# Swapping residues in a minibinder against a bacterial N-acetyltransferase

Target (a bacterial N-acetyltransferase, possibly a single domain of it): MIHPLADVQSQKIGEGTTIWQFCVVLKNAAIGKNCNINCQVFIENKVVIGDNVTIKPGVQIWDGITVEDDVFIGPNVTFTNDLFPKSKNQNFNLKETIIKKELQ

Starting binder (90 residues): MLSAIFENDDFIVRLSYHKDTGEIEQEAEDKSGKFSLTMRFPYDIDSDDVDNRPSAEYEGYKNLTSEEKVSLARLLGFSFNSFFRLIRSQ

The site lay on the target's loops, where hydrophobic L5, F22, V24, F42, P57 and P75 mixed with polar Q40 and Q60 and charged D7 and K56. The binder met it with several strands, neighboring loops and a helix. Every structure and binding outcome here came from computation, with nothing measured. A script chose the swaps, applying each step to the best design so far.

## Step 1: Y to D at position 61

The binder's loop residue Y61 rested against the target's L5 and F22. With D there, the design was a poorer predicted binder and was dropped. It could not be placed on the target with confidence, probably because a small, charged group was a poor substitute for a ring covering hydrophobic side chains.

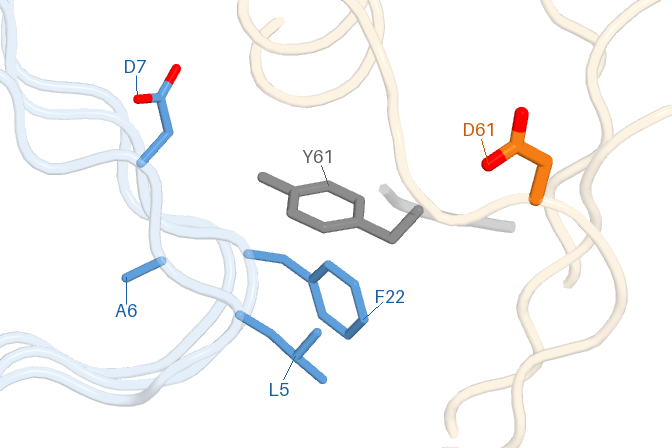
Y to D at position 61, overlaid on the earlier pose near target L5, A6, D7 and F22, with the old side chain gray, the new one orange and target residues blue. Dashes in these pictures mark polar contacts in a single prediction; the description keeps to bonds found in a majority of the models.

## Step 2: E to K at position 7, S to D at 66, L to K at 76, F to I at 84

The binder's E7, on the first strand, had no consistent partner. On the helix, S66 hydrogen-bonded to the target's Q9, L76 touched its Q40, and F84 lay against its P75 and N76.

Predicted affinity was essentially unchanged, so the starting design stayed. K7 formed a salt bridge with the target's E96, and K76 hydrogen-bonded to Q40. However, D66 put a negative charge near the target's D7, and I84 kept only N76. Gains and losses may have cancelled.

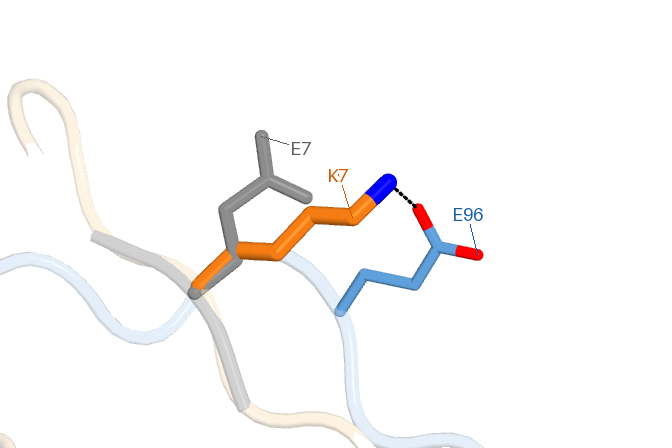
E to K at position 7 beside target E96, with the old binder overlaid on the new pose.

## Step 3: Y to S at position 61

This swap again replaced the binder's ring on the target's L5 and F22. The variant scored below the best design so far and was discarded, with no reliable pose. Since neutral S fared like D, the missing ring seemed a likelier cause than charge alone.

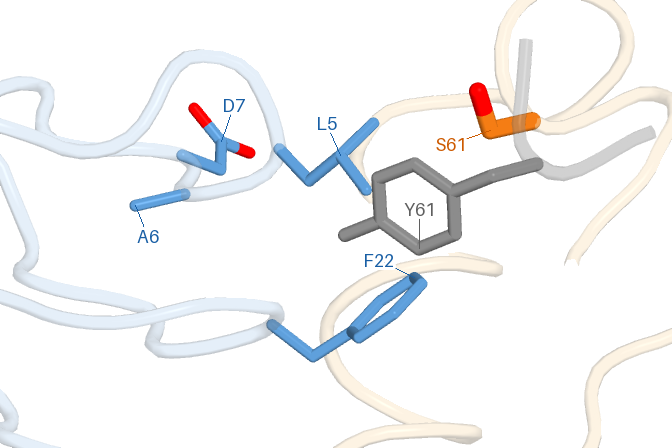
Y to S at position 61, with target L5, A6, D7 and F22.

## Step 4: E to R at position 7

The binder's E7 made no lasting contact with the target. Changing it to R left the design behind in the prediction, without a trustworthy pose, and it was not kept. The contacts offered no explanation, particularly as the similarly charged K had been tolerated among the swaps of step 2.

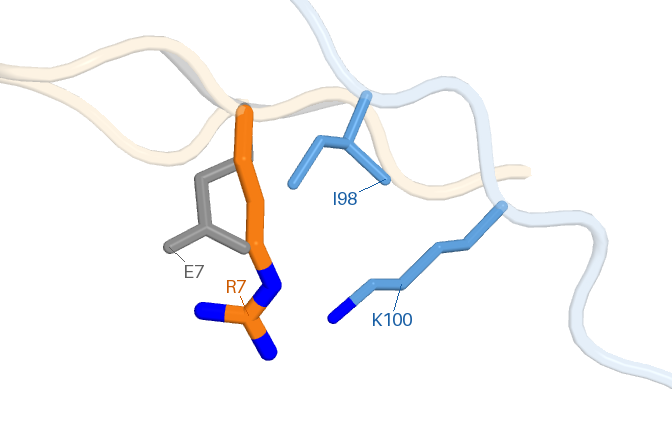
E to R at position 7, overlaid on the earlier pose near target I98 and K100.

## Step 5: N to S at position 8

In a binder loop, N8 only grazed the target's E96. The S variant was inferior by the score and was set aside. S8 lay against the target's F92, and the binder's first residues picked up contacts with target K100, K101 and E102. Why this fared worse was unclear, but extra contacts evidently did not guarantee a better prediction.

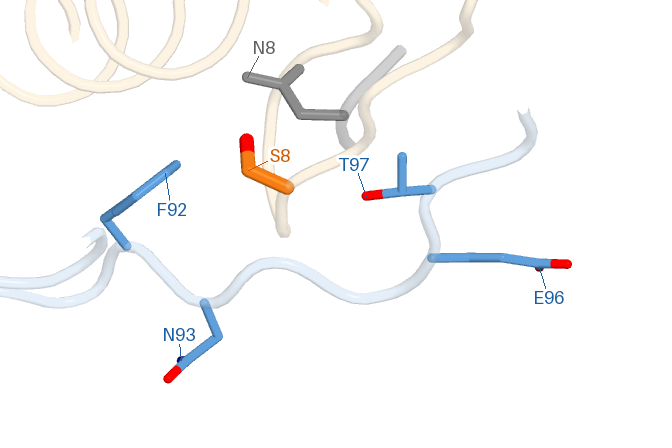
N to S at position 8, with target F92, N93, E96 and T97.

## Step 6: N to D at position 52

The binder's loop residue N52 sat against the target's N38. With D, the design scored level with the best design so far, which stayed in place. D52 kept N38 and added a salt bridge to the target's K56, but the binder's V50 lost its backbone hydrogen bond to that same lysine. The trade may have been an even one.

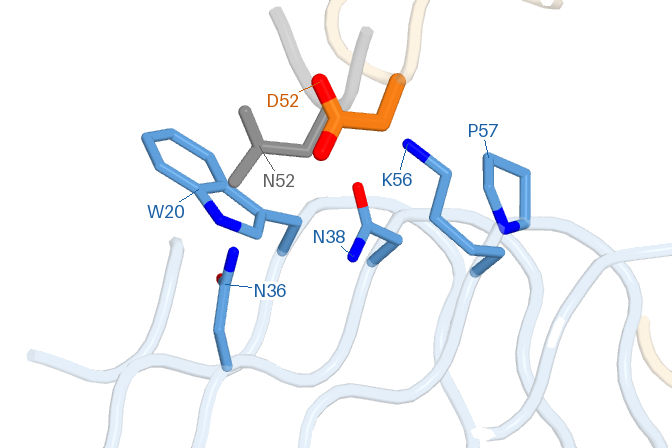
N to D at position 52, with target W20, N36, N38, K56 and P57.

## Step 7: A to V at position 73

A73, on the binder's helix, touched the target's V24. Valine made a better predicted binder, which became the best design so far. V73 reached the target's Q40 and F42 as well as V24, and the pose shifted. Its branched, nonpolar side chain probably filled space that alanine's methyl group had left open.

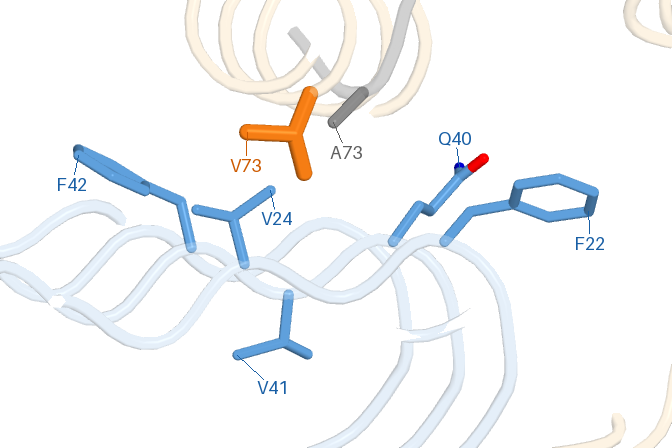
A to V at position 73, with target F22, V24, Q40, V41 and F42.

## Step 8: I to V at position 5, N to D at 52, V to T at 70, F to S at 78

The binder's I5, on the first strand, had no regular contact, and N52 touched the target's N38. On the helix, V70 leaned on the target's F42, while F78 by then only brushed its Q60.

The combination came out ahead in the prediction, and all four swaps were carried forward. D52 again paired with the target's K56, although the binder's D49 lost its own salt bridge there. T70, close to valine in shape, stayed on F42, while V5 and S78 remained peripheral. Elsewhere, the binder's F80 gained contact with the target's P57. No single swap could be credited, and D52 alone had made no difference in the earlier background.

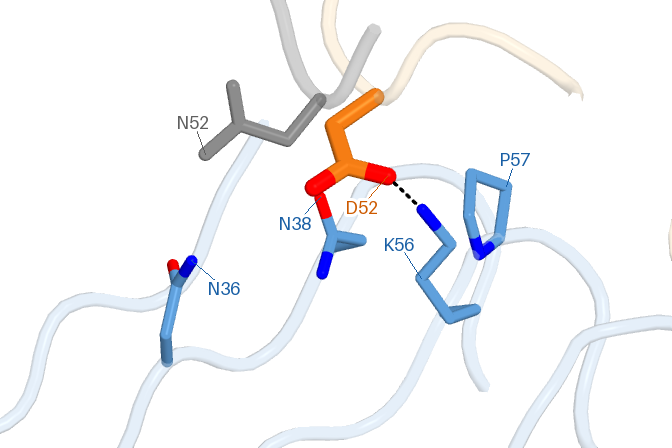
N to D at position 52, with target N36, N38, K56 and P57.

## Step 9: L to Y at position 37, V to W at 50, R to K at 74, R to Q at 85

On the binder's strands, L37 touched the target's F22 and V50 its P75. On the helix, R74 lay along the target's F42 and W62, with a backbone hydrogen bond to Q60, and R85 had no stable partner.

Predicted affinity was lower, and none of these was kept. Y37 and W50 added hydrogen bonds to the target's Q40 and K56, respectively, while K74 lost W62 and Q85 stayed free. The pose moved, and the binder's N81 lost its hydrogen bond to the target's G58 backbone. The bulkier aromatics may have displaced the binder, though neither was tested alone.

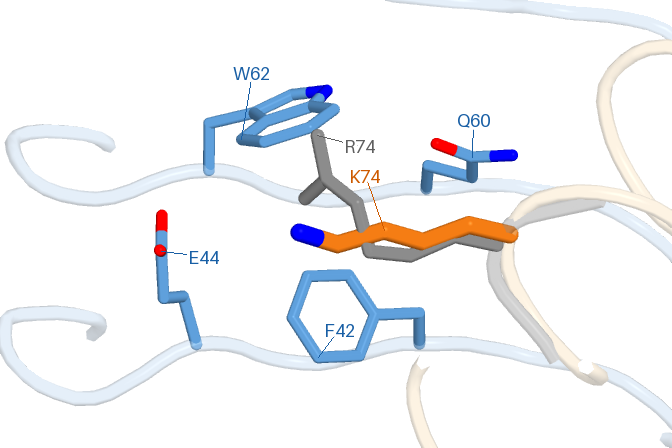
R to K at position 74, with target F42, E44, Q60 and W62.

## Step 10: D to N at position 48, R to K at 74, F to L at 80, N to I at 81

The binder's D48, on a strand, had no persistent contact. Its helix engaged the target's F42, W62 and Q60 through R74, P57 through F80, and the G58 backbone through a hydrogen bond from N81.

This set was superior by the score and became the best design so far. I81 settled against the target's G58 and P75, L80 kept P57, K74 retained its partners, and N48 skimmed P75 and N76. The binder's D49 also regained its salt bridge to K56. Nonpolar packing around the target's prolines plausibly helped, but no swap was isolated, and K74 had also appeared in the losing set of step 9.

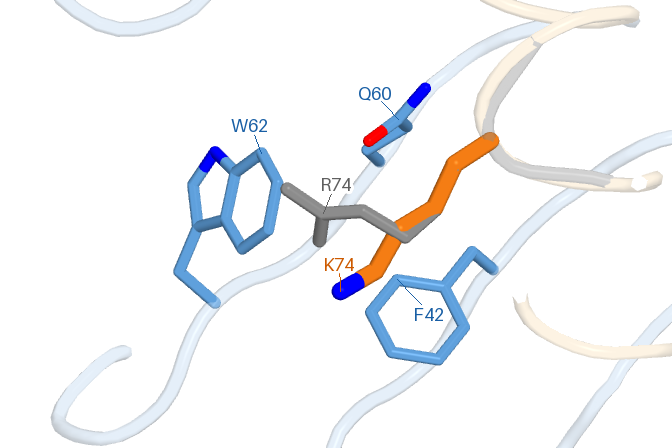
R to K at position 74 near target F42, Q60 and W62, with the old binder overlaid on the new pose.

## Step 11: V to I at position 5, H to Y at 18, N to D at 48, F to R at 84

The binder's strand residues V5 and H18 had no steady partners. N48 lightly touched the target's P75 and N76, and F84 rested on P75.

The prediction hardly moved, and the swaps were not adopted. D48 hydrogen-bonded to the target's N76 and R84 to its P75 backbone, while I5 and Y18 stayed uninvolved. Losses of packing by the binder's K74, L80 and I81 may have offset the new bonds.

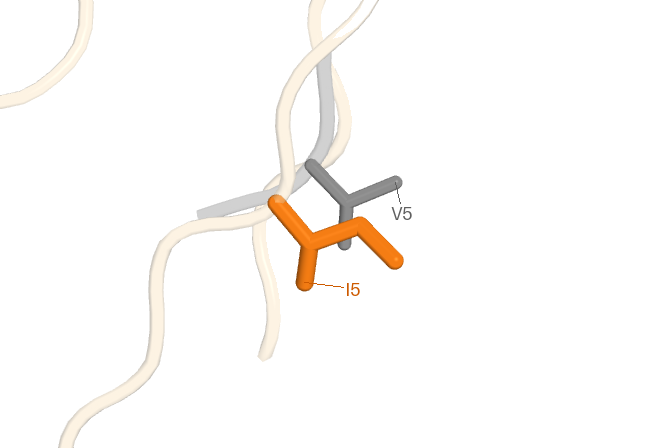
V to I at position 5, with no target residue near enough to draw.

## Step 12: H to Y at position 18

The binder's H18, on the second strand, did not engage the target. Swapped alone, it gave about the same predicted affinity, so H stayed. Y18 found no partner either, which probably explained the tie.

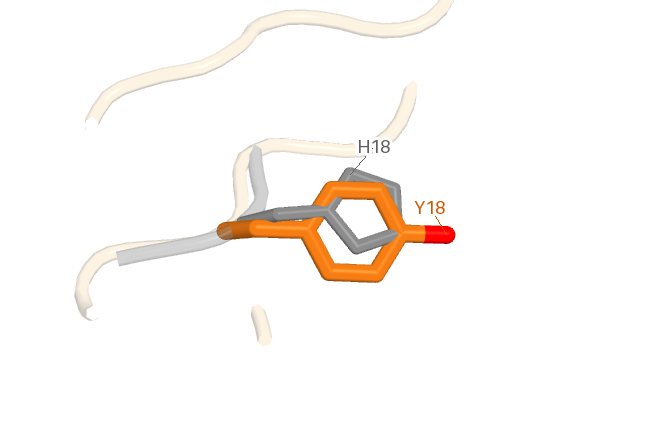
H to Y at position 18, with the old binder overlaid on the new pose and no target residue near enough to draw.

## Step 13: V to I at position 5

The binder's V5 had no dependable contact with the target. Restoring I produced a draw by the score, and V was retained. I5 only grazed the target's T97, I98 and K100, apparently too lightly to matter.

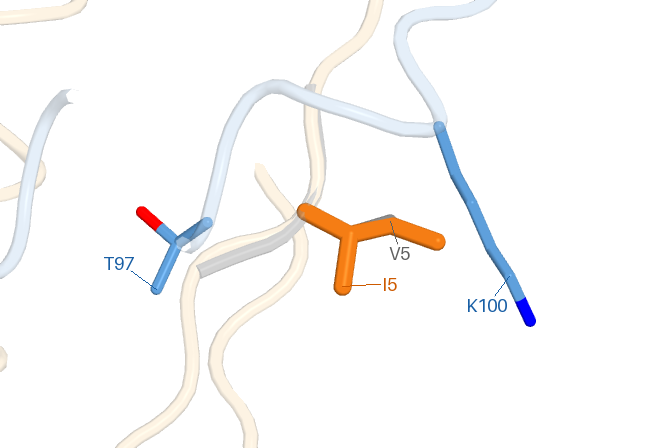
V to I at position 5 near target T97 and K100, with the old binder overlaid on the new pose.

## Step 14: R to K at position 85

R85, on the binder's helix, had no settled target partner. The K version was neither ahead nor behind in the prediction and was not taken up. K85 preserved the charge and likewise made no steady contact, so the interface probably saw little difference.

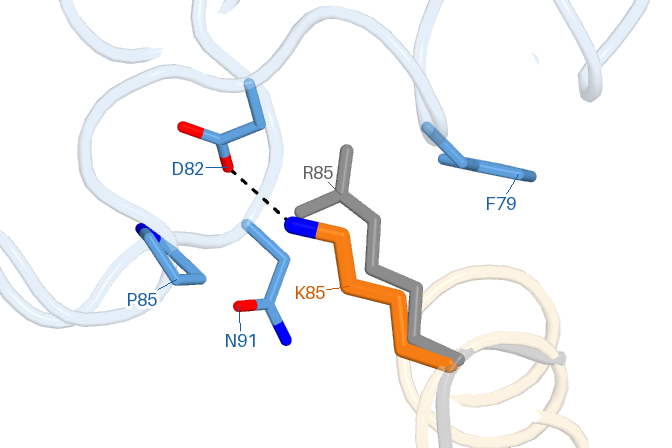
R to K at position 85 near target F79, D82, P85 and N91, with the old binder overlaid on the new pose.

## Step 15: A to Y at position 56

A56, on the binder's sixth strand, just reached the target's F22. Predicted affinity was higher with Y, and the swap was carried forward. Y56 lay against the target's L5, Q21 and F22 and hydrogen-bonded to its H3. Tyrosine likely suited this spot because its ring covered hydrophobic surface while its hydroxyl could reach a polar neighbor.

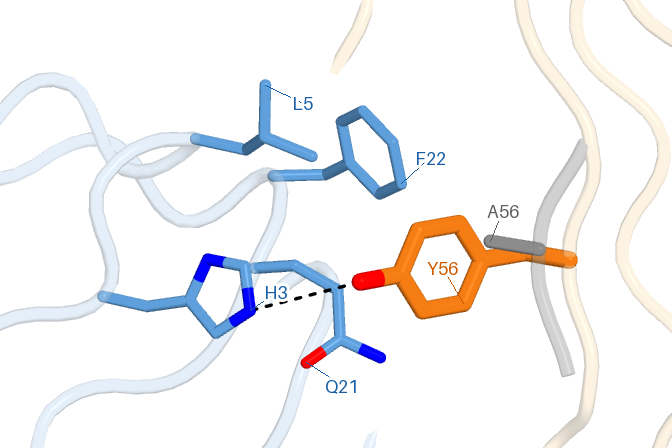
A to Y at position 56, with target H3, L5, Q21 and F22.

## Step 16: L to A at position 37, F to Y at 41, K to R at 69, L to F at 76

On the binder's fourth strand, L37 touched the target's F22 and F41 its C39. On the helix, K69 lay against the target's D7 and L76 against its Q40.

The variant came out behind in the prediction and was dropped. Y41 added a hydrogen bond to the target's Q40, R69 formed a salt bridge with D7, and F76 reached F22. Yet A37 scarcely touched F22, and the binder's Y56 lost it. Disturbed packing around that ring may have outweighed the additions, though the swaps were not separated.

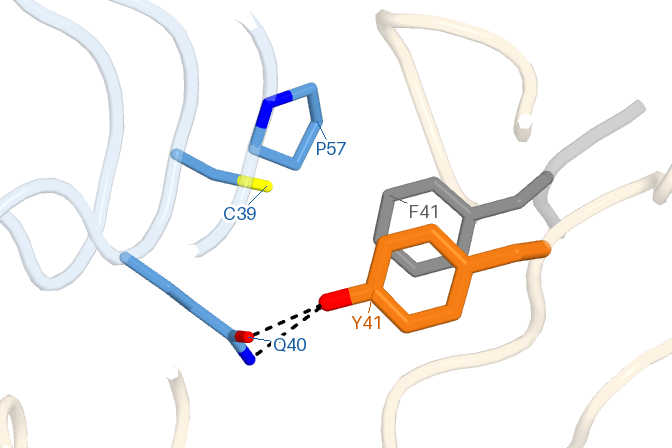
F to Y at position 41, with target C39, Q40 and P57.

## The overall best design

The design from step 15, carrying the swaps from steps 7, 8, 10 and 15, was a far better predicted binder than the start, with a confidently modelled interface.

Final binder: MLSAVFENDDFIVRLSYHKDTGEIEQEAEDKSGKFSLTMRFPYDIDSNDVDDRPSYEYEGYKNLTSEEKTSLVKLLGSSLISFFRLIRSQ

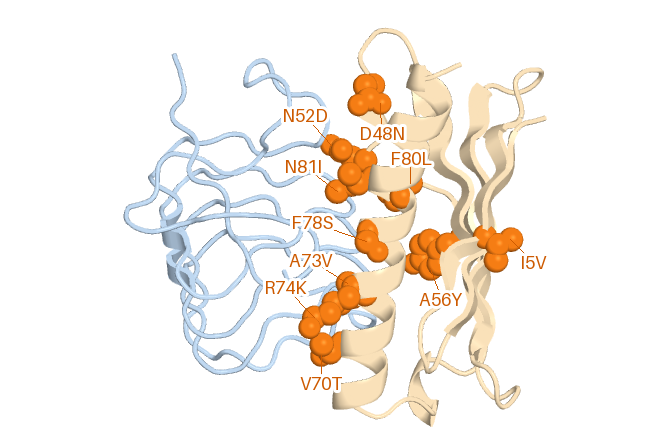
The whole final complex, with the target pale blue, the binder pale orange and side chains that differ from the start as orange spheres.

## What this target wanted from a binder

The predictions favored aromatic cover on the target's L5 and F22, supplied by binder Y56, Y58 and Y61, with L37 and M39 also on F22. They also favored a small, branched hydrophobic residue at binder position 73, against the target's V24, Q40 and F42. Single swaps supported the choices at 56, 61 and 73.

Evidence elsewhere was less direct. The best design placed nonpolar V50, L80, I81 and F84 along the target's P57, G58 and P75, acidic D49 and D52 beside its K56, and T70 and K74 on its F42. The swaps tried at binder positions 5, 18 and 85 made little difference on their own.

The predictions argued against small polar residues at binder position 61, R at 7 and S at 8. Both sets that replaced L37 also lost, although other swaps shared the blame. Overall, the predictions favored filling gaps beside hydrophobic target residues while preserving existing packing, whereas extra hydrogen bonds and salt bridges often brought no gain.